Start with a single arginine. It sits on a loop of our target, a CDI immunity protein domain-containing protein from Gammaproteobacteria, and a 67-residue minibinder lays one of its two helices against it. Every structure and effect we discuss is computed, and none has been confirmed by experiment.

Here is the target: MEHGFVFDINDNDVLWILKYCLNLMSDTSRFAEKIHQLLDDGETGGQVEWGIHRWNEFASIEYEIDEFDGYRAFMGPEEHGEGHSEYIDVYFDIKTLKDLLCQVCDWYITQYPEQKNDILSIRDKYSF

And here is the starting binder: MTPEQRAAVSEELRVRIRKAQRALRDVQAGRGTLFGLPLDSPRARADAIEDLRQEIANLERRLARLA

Predicted structure:
Amino acid sequence: MEHGFVFDINDNDVLWILKYCLNLMSDTSRFAEKIHQLLDDGETGGQVEWGIHRWNEFASIEYEIDEFDGYRAFMGPEEHGEGHSEYIDVYFDIKTLKDLLCQVCDWYITQYPEQKNDILSIRDKYSF
Amino acid sequence: MTPEQRAAVSEELRVRIRKAQRALRDVQAGRGTLFGLPLDSPRARADAIEDLRQEIANLERRLARLA
Repeated sequence: MEHGFVFDINDNDVLWILKYCLNLMSDTSRFAEKIHQLLDDGETGGQVEWGIHRWNEFASIEYEIDEFDGYRAFMGPEEHGEGHSEYIDVYFDIKTLKDLLCQVCDWYITQYPEQKNDILSIRDKYSF
Repeated sequence: MTPEQRAAVSEELRVRIRKAQRALRDVQAGRGTLFGLPLDSPRARADAIEDLRQEIANLERRLARLA
């Protein structure tokens, strides 16, 4: 049974990779910490291989990608199932990320009401 | 990737591994997470332990890839 937040995704959704990563990111009792990892430390991710991050020297070196503005979400070949061996990714800005995180947080509080104050605190800390 | 770059990324991953291992020990001992109160539900606590183990495993895989 899926425990993460599921966005409505249509065939033309240019952000489907990010929305899938957010589903994976929210499938945990540690969601507030995952938000902190993403917005403060600059990245979060998981197995088999997916992630959301902003540009930083270590991530750019590790993934061998050029400097970029904003954020990147990606999935490795075992995760995306697109029939090739390369990562797939999408780039987006912090406003887009925060708008989607807001929806996930609203949902998350209904699933984990005991964490409401933690979620509200993280939202206040990062202004979203 | 240069040897200097490899060393720098490897050290950053080791720092993150140590942070996650500390968080795992805290949750196992009944202490809260970075933003959390102690987890009141045995199910939520078990879920957090498993998530931390998976986080550590992912970081270790990334580190091993650089070897």

That arginine is the target's Arg30. The binder's second helix runs past it and Lys34, then on toward the target's Glu43, Glu49 and Glu62. The first helix covers the target's Phe58 and Ile61, and the connecting loop reaches its Ile122. Each mutant is made from the best binder so far, which we call the template. Edits are always to the binder.

## Mutant 1: Asn58 to Gly

Asn58, on the binder's second helix, rests against the target's Gly46 and Gln47. Changing it to Gly yields a binder predicted to grip about as firmly as the template, which stays. Glycine only grazes Gln47, so the original contact probably contributes little.

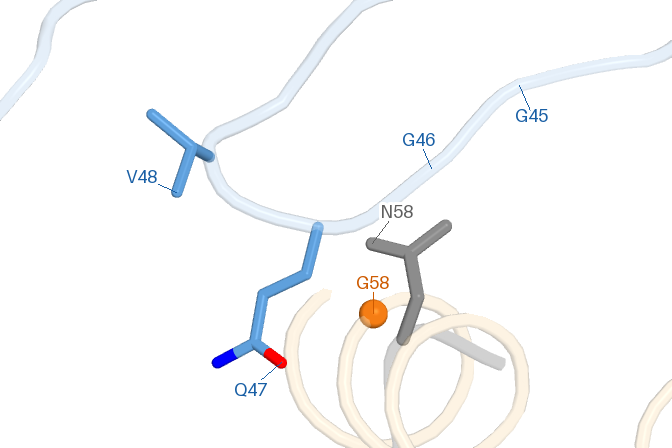
Asn58 to Gly near the target's Gly46 and Gln47, with the old side chain gray, the new one orange and target residues blue. Here and below, any dashes link polar atoms that lie close in one sampled model; the description keeps to bonds found in a majority of the models.

## Mutant 2: Glu55 to Asp

Glu55, on the same helix, forms salt bridges with the target's Arg30 and Lys34 and a hydrogen bond with its Gln37. With Asp here, the binder is expected to underperform the template, so Glu stays. Both salt bridges survive, but the bond to Gln37 goes. Aspartate is one carbon shorter, which suggests that reach matters as well as charge.

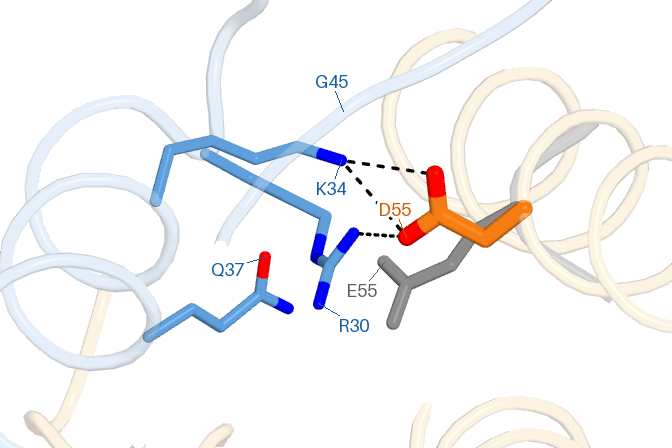
Glu55 to Asp, with the target's Arg30, Lys34 and Gln37.

## Mutant 3: Glu12 to Tyr, Gly36 to Ala

Glu12, on the first helix, lies against the target's Phe58, while Gly36, in the loop, just brushes its Asp118. This variant is a keeper: it is predicted to bind better and becomes the template. Tyr12 touches both Phe58 and Glu43 of the target and hydrogen-bonds to Glu43, while Ala36 makes no lasting contact. An aromatic ring with a hydroxyl plausibly suits a spot between a phenylalanine and an acid, though this pair cannot separate the two edits.

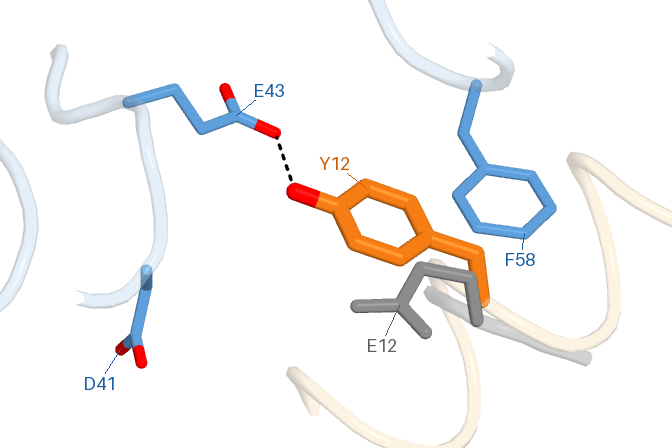
Glu12 to Tyr, with the target's Asp41, Glu43 and Phe58.

## Mutant 4: Arg16 to Lys

Arg16, a turn further along the first helix, leans on the target's Glu43 and forms a salt bridge with it. Lys yields a binder predicted to grip more firmly, and we carry it forward. Lysine makes the same contacts, so they do not explain the gain.

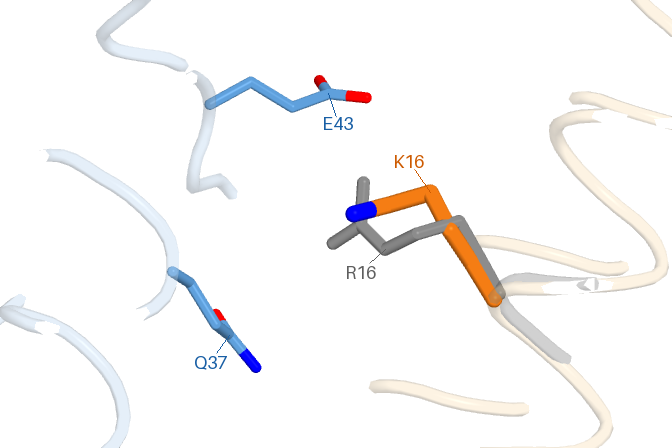
Arg16 to Lys, with the target's Gln37 and Glu43.

## Mutant 5: Phe35 to Pro

Phe35 extends from the binder's loop to the target's Ile122. With Pro in its place, the binder is expected to fall short of the template, and we keep Phe. Proline meets the target's Ala32 and Glu33 instead, and several first-helix contacts slip. It probably lacks the reach for Ile122 and may also reshape the loop.

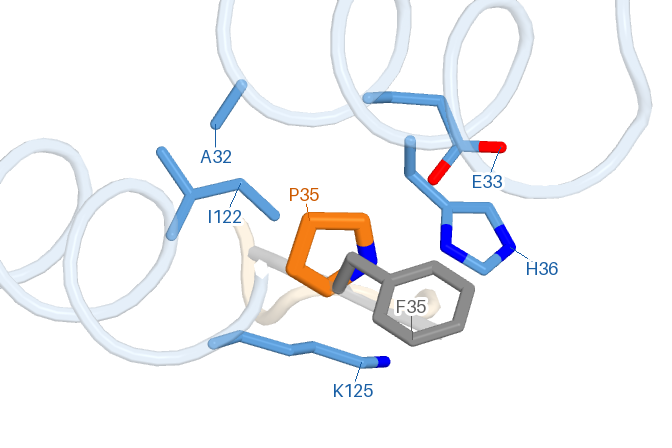
Phe35 to Pro, with the target's Ala32, Glu33 and Ile122.

## Mutant 6: Ala44 to Gln

Ala44, early in the second helix, makes a backbone hydrogen bond to the target's Ser29. The Gln variant brings no real gain or loss in predicted binding, so Ala stays. Glutamine keeps that bond, touches the target's Tyr112, and hydrogen-bonds to its Glu114 and Gln115. Such bonds may only replace those that water already supplies.

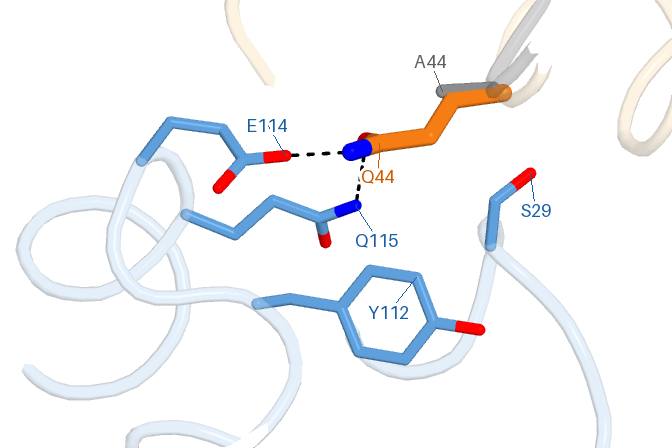
Ala44 to Gln, with the target's Ser29, Tyr112, Glu114 and Gln115.

## Mutant 7: Met1 to Ser

Met1, at the binder's tip, rests on the target's Ile61. Ser yields a binder with about the same modelled grip, and the template stands. Serine hardly reaches Ile61, but a chain end is often mobile, so this contact may be cheap to lose.

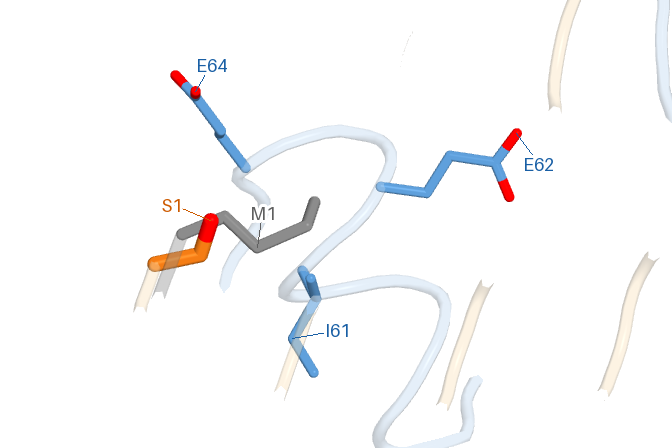
Met1 to Ser, with the target's Ile61, Glu62 and Glu64.

## Mutant 8: Arg61 to His

Arg61, late in the second helix, lies against the target's Gln47. With His, the binder is predicted to track the template closely, and we leave the edit behind. Histidine finds no steady partner. As with the binder's Asn58, touching Gln47 seems to count for little.

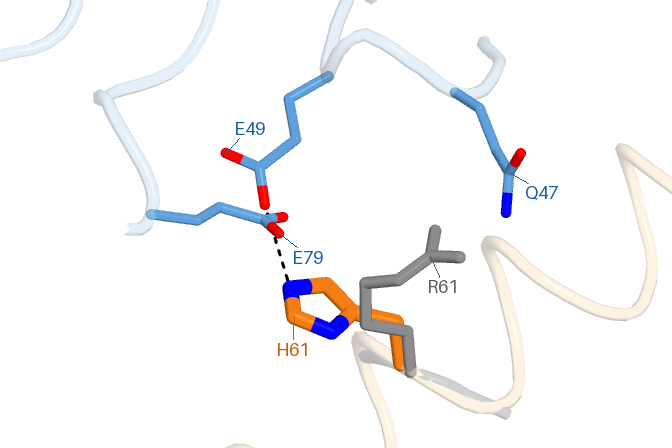
Arg61 to His, with the target's Gln47, Glu49 and Glu79.

## Mutant 9: Arg62 to Val, Arg65 to Ile

Near the end of that helix, Arg62 forms salt bridges with the target's Glu43 and Glu62, and Arg65 with its Glu49. We drop this variant, which is predicted to bind far worse. It cannot be placed reliably on the target, so we have no new contacts to read. Short hydrophobic side chains likely leave this acidic patch without partners, but we cannot say which edit costs more.

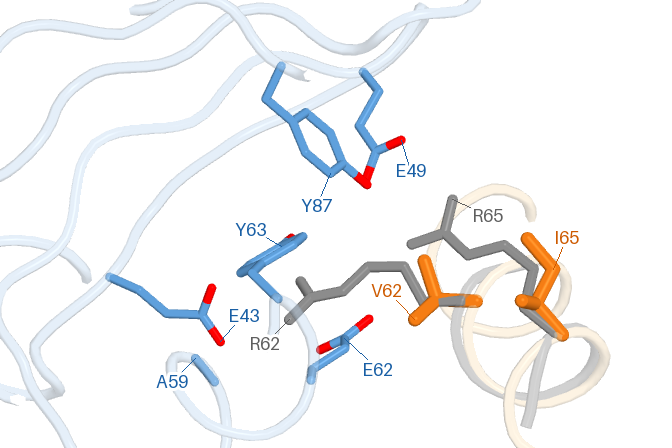
Arg62 to Val and Arg65 to Ile, laid onto the template's pose, with the target's Glu43, Glu49 and Glu62.

## Mutant 10: Lys16 to Glu, Asp51 to Glu

Lys16 pairs with the target's Glu43. Asp51, in the middle of the second helix, hydrogen-bonds to the target's Thr28 and forms salt bridges with its Arg30 and Lys34. These edits yield a binder with a far weaker predicted grip, and neither is kept. Glu16 puts negative charge beside Glu43, while Glu51 holds on to Thr28 and Arg30 but loses Lys34. Repulsion and the missing salt bridges may both contribute.

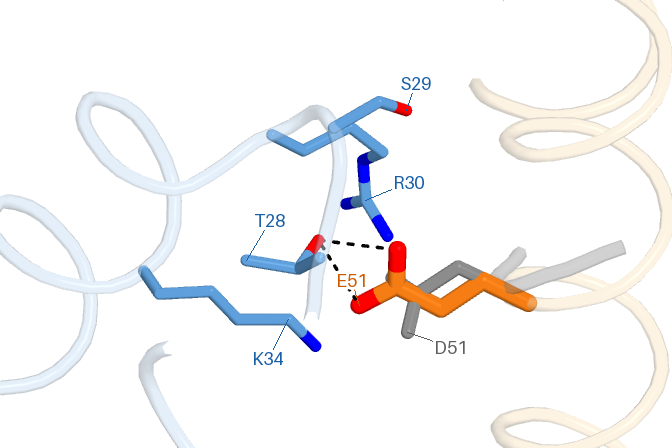
Asp51 to Glu, with the target's Thr28, Arg30 and Lys34.

## Mutant 11: Tyr12 to Phe, Leu52 to Gly

Tyr12 spans the target's Glu43 and Phe58, and Leu52, on the second helix, presses against its Arg30. With both edits, the binder is expected to underperform, so the template stays. Phe12 keeps only Phe58, Gly52 scarcely meets Arg30, and the binder's Glu55 loses its salt bridge to the target's Lys34. The missing hydroxyl could be responsible, as could glycine, which removes packing and tends to loosen a helix.

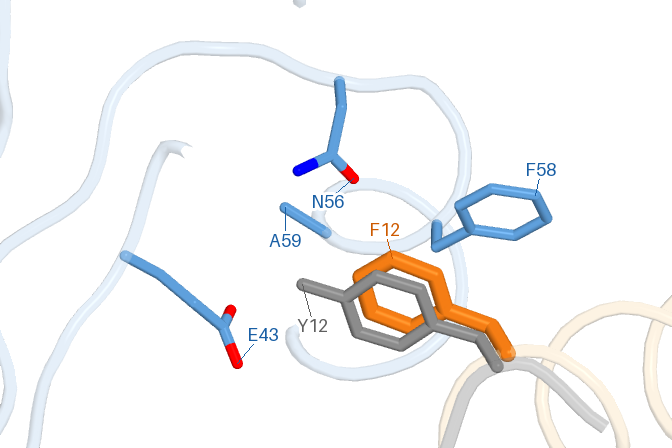
Tyr12 to Phe, with the target's Glu43 and Phe58.

## Mutant 12: Tyr12 to Trp, Ala48 to Leu

Tyr12 supplies a hydrogen bond to the target's Glu43. Ala48, on the second helix, sits against the target's Arg30 and makes a backbone hydrogen bond to its Ser29. This variant is predicted to bind far worse, and out it goes. Trp12 touches the target's Glu43, Phe58 and Ala59 without that first bond. Leu48 still meets Arg30, but binder positions 44, 47 and 48 all lose their hydrogen bonds to Ser29. Leucine may push the helix off that loop, although tryptophan could share the blame.

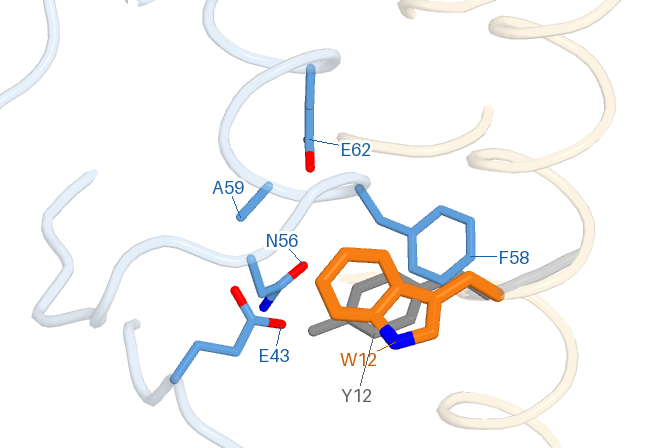
Tyr12 to Trp, with the target's Glu43, Phe58 and Ala59.

## Mutant 13: Tyr12 to Asn, Asp47 to Ala

Here Tyr12, the link between the target's Glu43 and Phe58, changes along with Asp47, which hydrogen-bonds from the second helix to the backbone and side chain of the target's Ser29. The pair yields a binder predicted to grip far less firmly, so we discard it. Asn12 reaches only Phe58, and Ala47 just skims Ser29. Losing hydrogen bonds on both helices at once may explain the size of the drop.

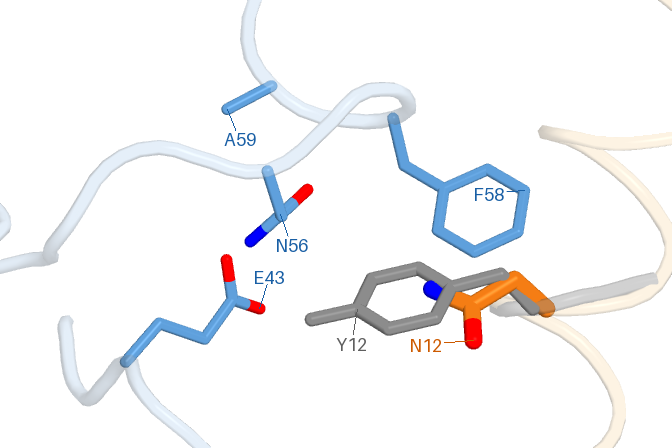
Tyr12 to Asn, with the target's Glu43 and Phe58.

## Mutant 14: Gln5 to Glu, Tyr12 to Phe

Gln5, early in the first helix, lies on the target's Ile61, and Tyr12 again starts out against its Glu43 and Phe58. With these edits, the binder is expected to trail the template, which stays. Glu5 still meets Ile61, and Phe12 touches both of tyrosine's partners but cannot hydrogen-bond to Glu43. That points toward the hydroxyl, though the added negative charge near an acidic stretch of the target may also hurt.

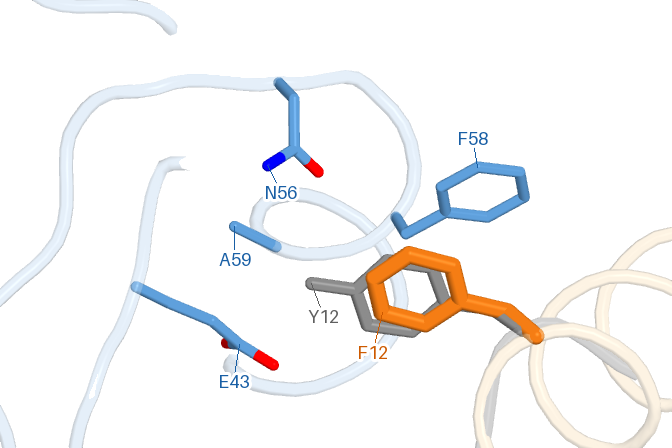
Tyr12 to Phe, with the target's Glu43, Asn56, Phe58 and Ala59.

## Mutant 15: Lys16 to Ile

Now Lys16, with its salt bridge to the target's Glu43, changes alone. The Ile variant is predicted to bind worse and is dropped. Isoleucine is short and uncharged, and it makes only glancing contact with Glu43. Taking Arg, Lys, Glu and Ile together, we infer that this position wants a long, positive side chain.

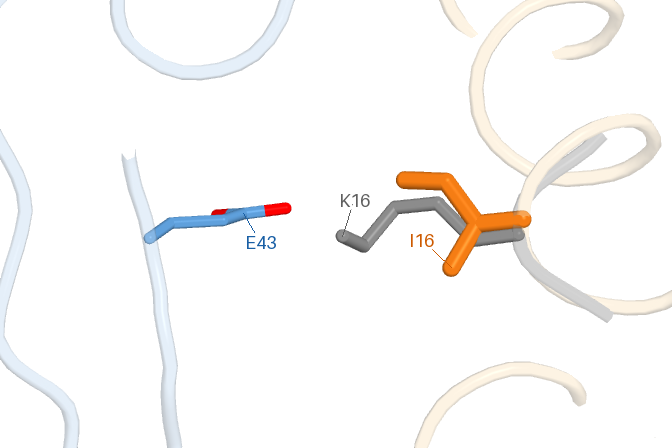
Lys16 to Ile, with the target's Glu43.

## Mutant 16: Asp47 to Tyr

Asp47 ties the second helix to the target's Ser29 through hydrogen bonds. Tyr yields a binder predicted to grip about as firmly as the template, so Asp stays. Tyrosine lies along the target's Asp27, Thr28 and Ser29 and hydrogen-bonds to the backbone and side chain of Asp27. One attachment to this loop apparently substitutes for another.

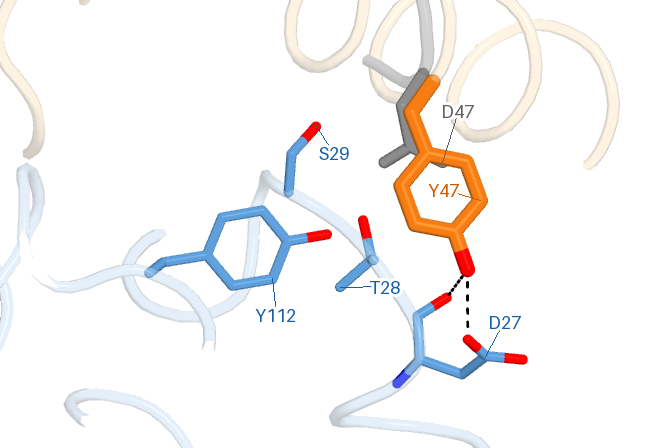
Asp47 to Tyr, with the target's Asp27, Thr28 and Ser29.

## Mutant 17: Tyr12 to Glu

This edit returns Tyr12, the partner of the target's Glu43 and Phe58, to its starting identity and leaves the binder's Ala36 in place. With Glu, the binder is expected to underperform the template, so Tyr stays. Glutamate touches Phe58 but loses Glu43, which it would tend to repel. This isolates a benefit from tyrosine, and it suggests a reason, since none of the alternatives tried here makes the hydrogen bond to Glu43.

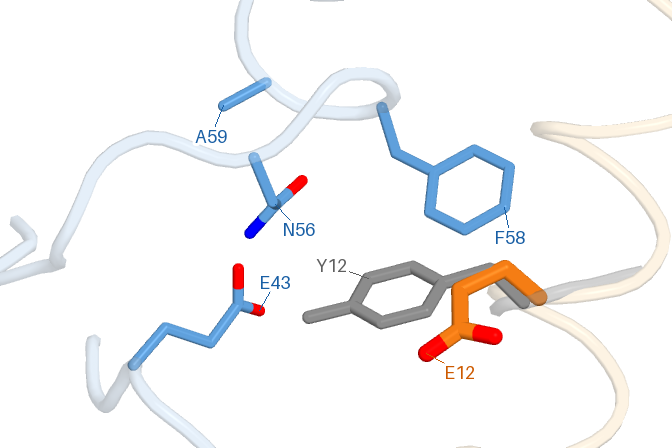
Tyr12 to Glu, with the target's Glu43 and Phe58.

## The binder and its target

Our best design is mutant 4, which carries Glu12 to Tyr, Arg16 to Lys and Gly36 to Ala. It is predicted to bind far better than the start, with a confidently modelled interface. Ala36 is never tested alone.

Its sequence is: MTPEQRAAVSEYLRVKIRKAQRALRDVQAGRGTLFALPLDSPRARADAIEDLRQEIANLERRLARLA

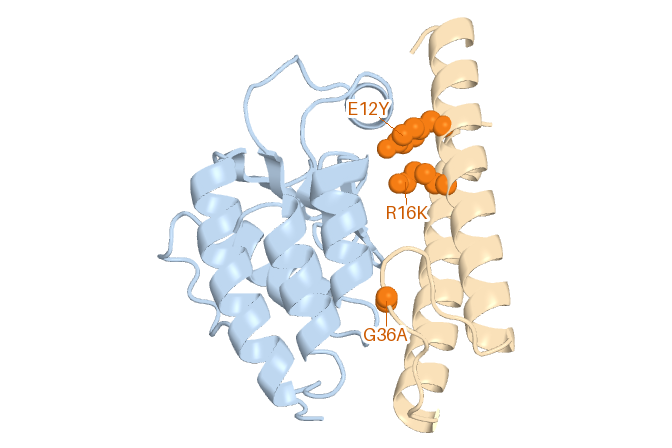
The final complex, with the target pale blue, the binder pale orange and side chains that differ from the start as orange spheres.

So what does this target want? Around its Glu43 and Phe58, the predictions favor tyrosine at binder position 12 and a positive charge at 16, with lysine ahead of arginine. They favor retaining Arg62 and Arg65, tested only together, against the target's acidic patch, and Phe35 against its Ile122.

Around the target's Arg30 and Lys34, the charges reverse. Here the predictions favor Glu55, long enough to reach the target's Gln37, and, on the weaker evidence of paired edits, Asp51, a small Ala48 and a hydrophobic Leu52. Binder position 47 can hold the neighboring target loop with either Asp or Tyr, and positions 1, 44, 58 and 61 tolerate the edits tried.

The predictions argue against acids near the target's Glu43, hydrophobic replacements for salt bridges, proline at binder position 35 and, tentatively, bulk at position 48. Extra contacts at the rim, on their own, bring no predicted gain.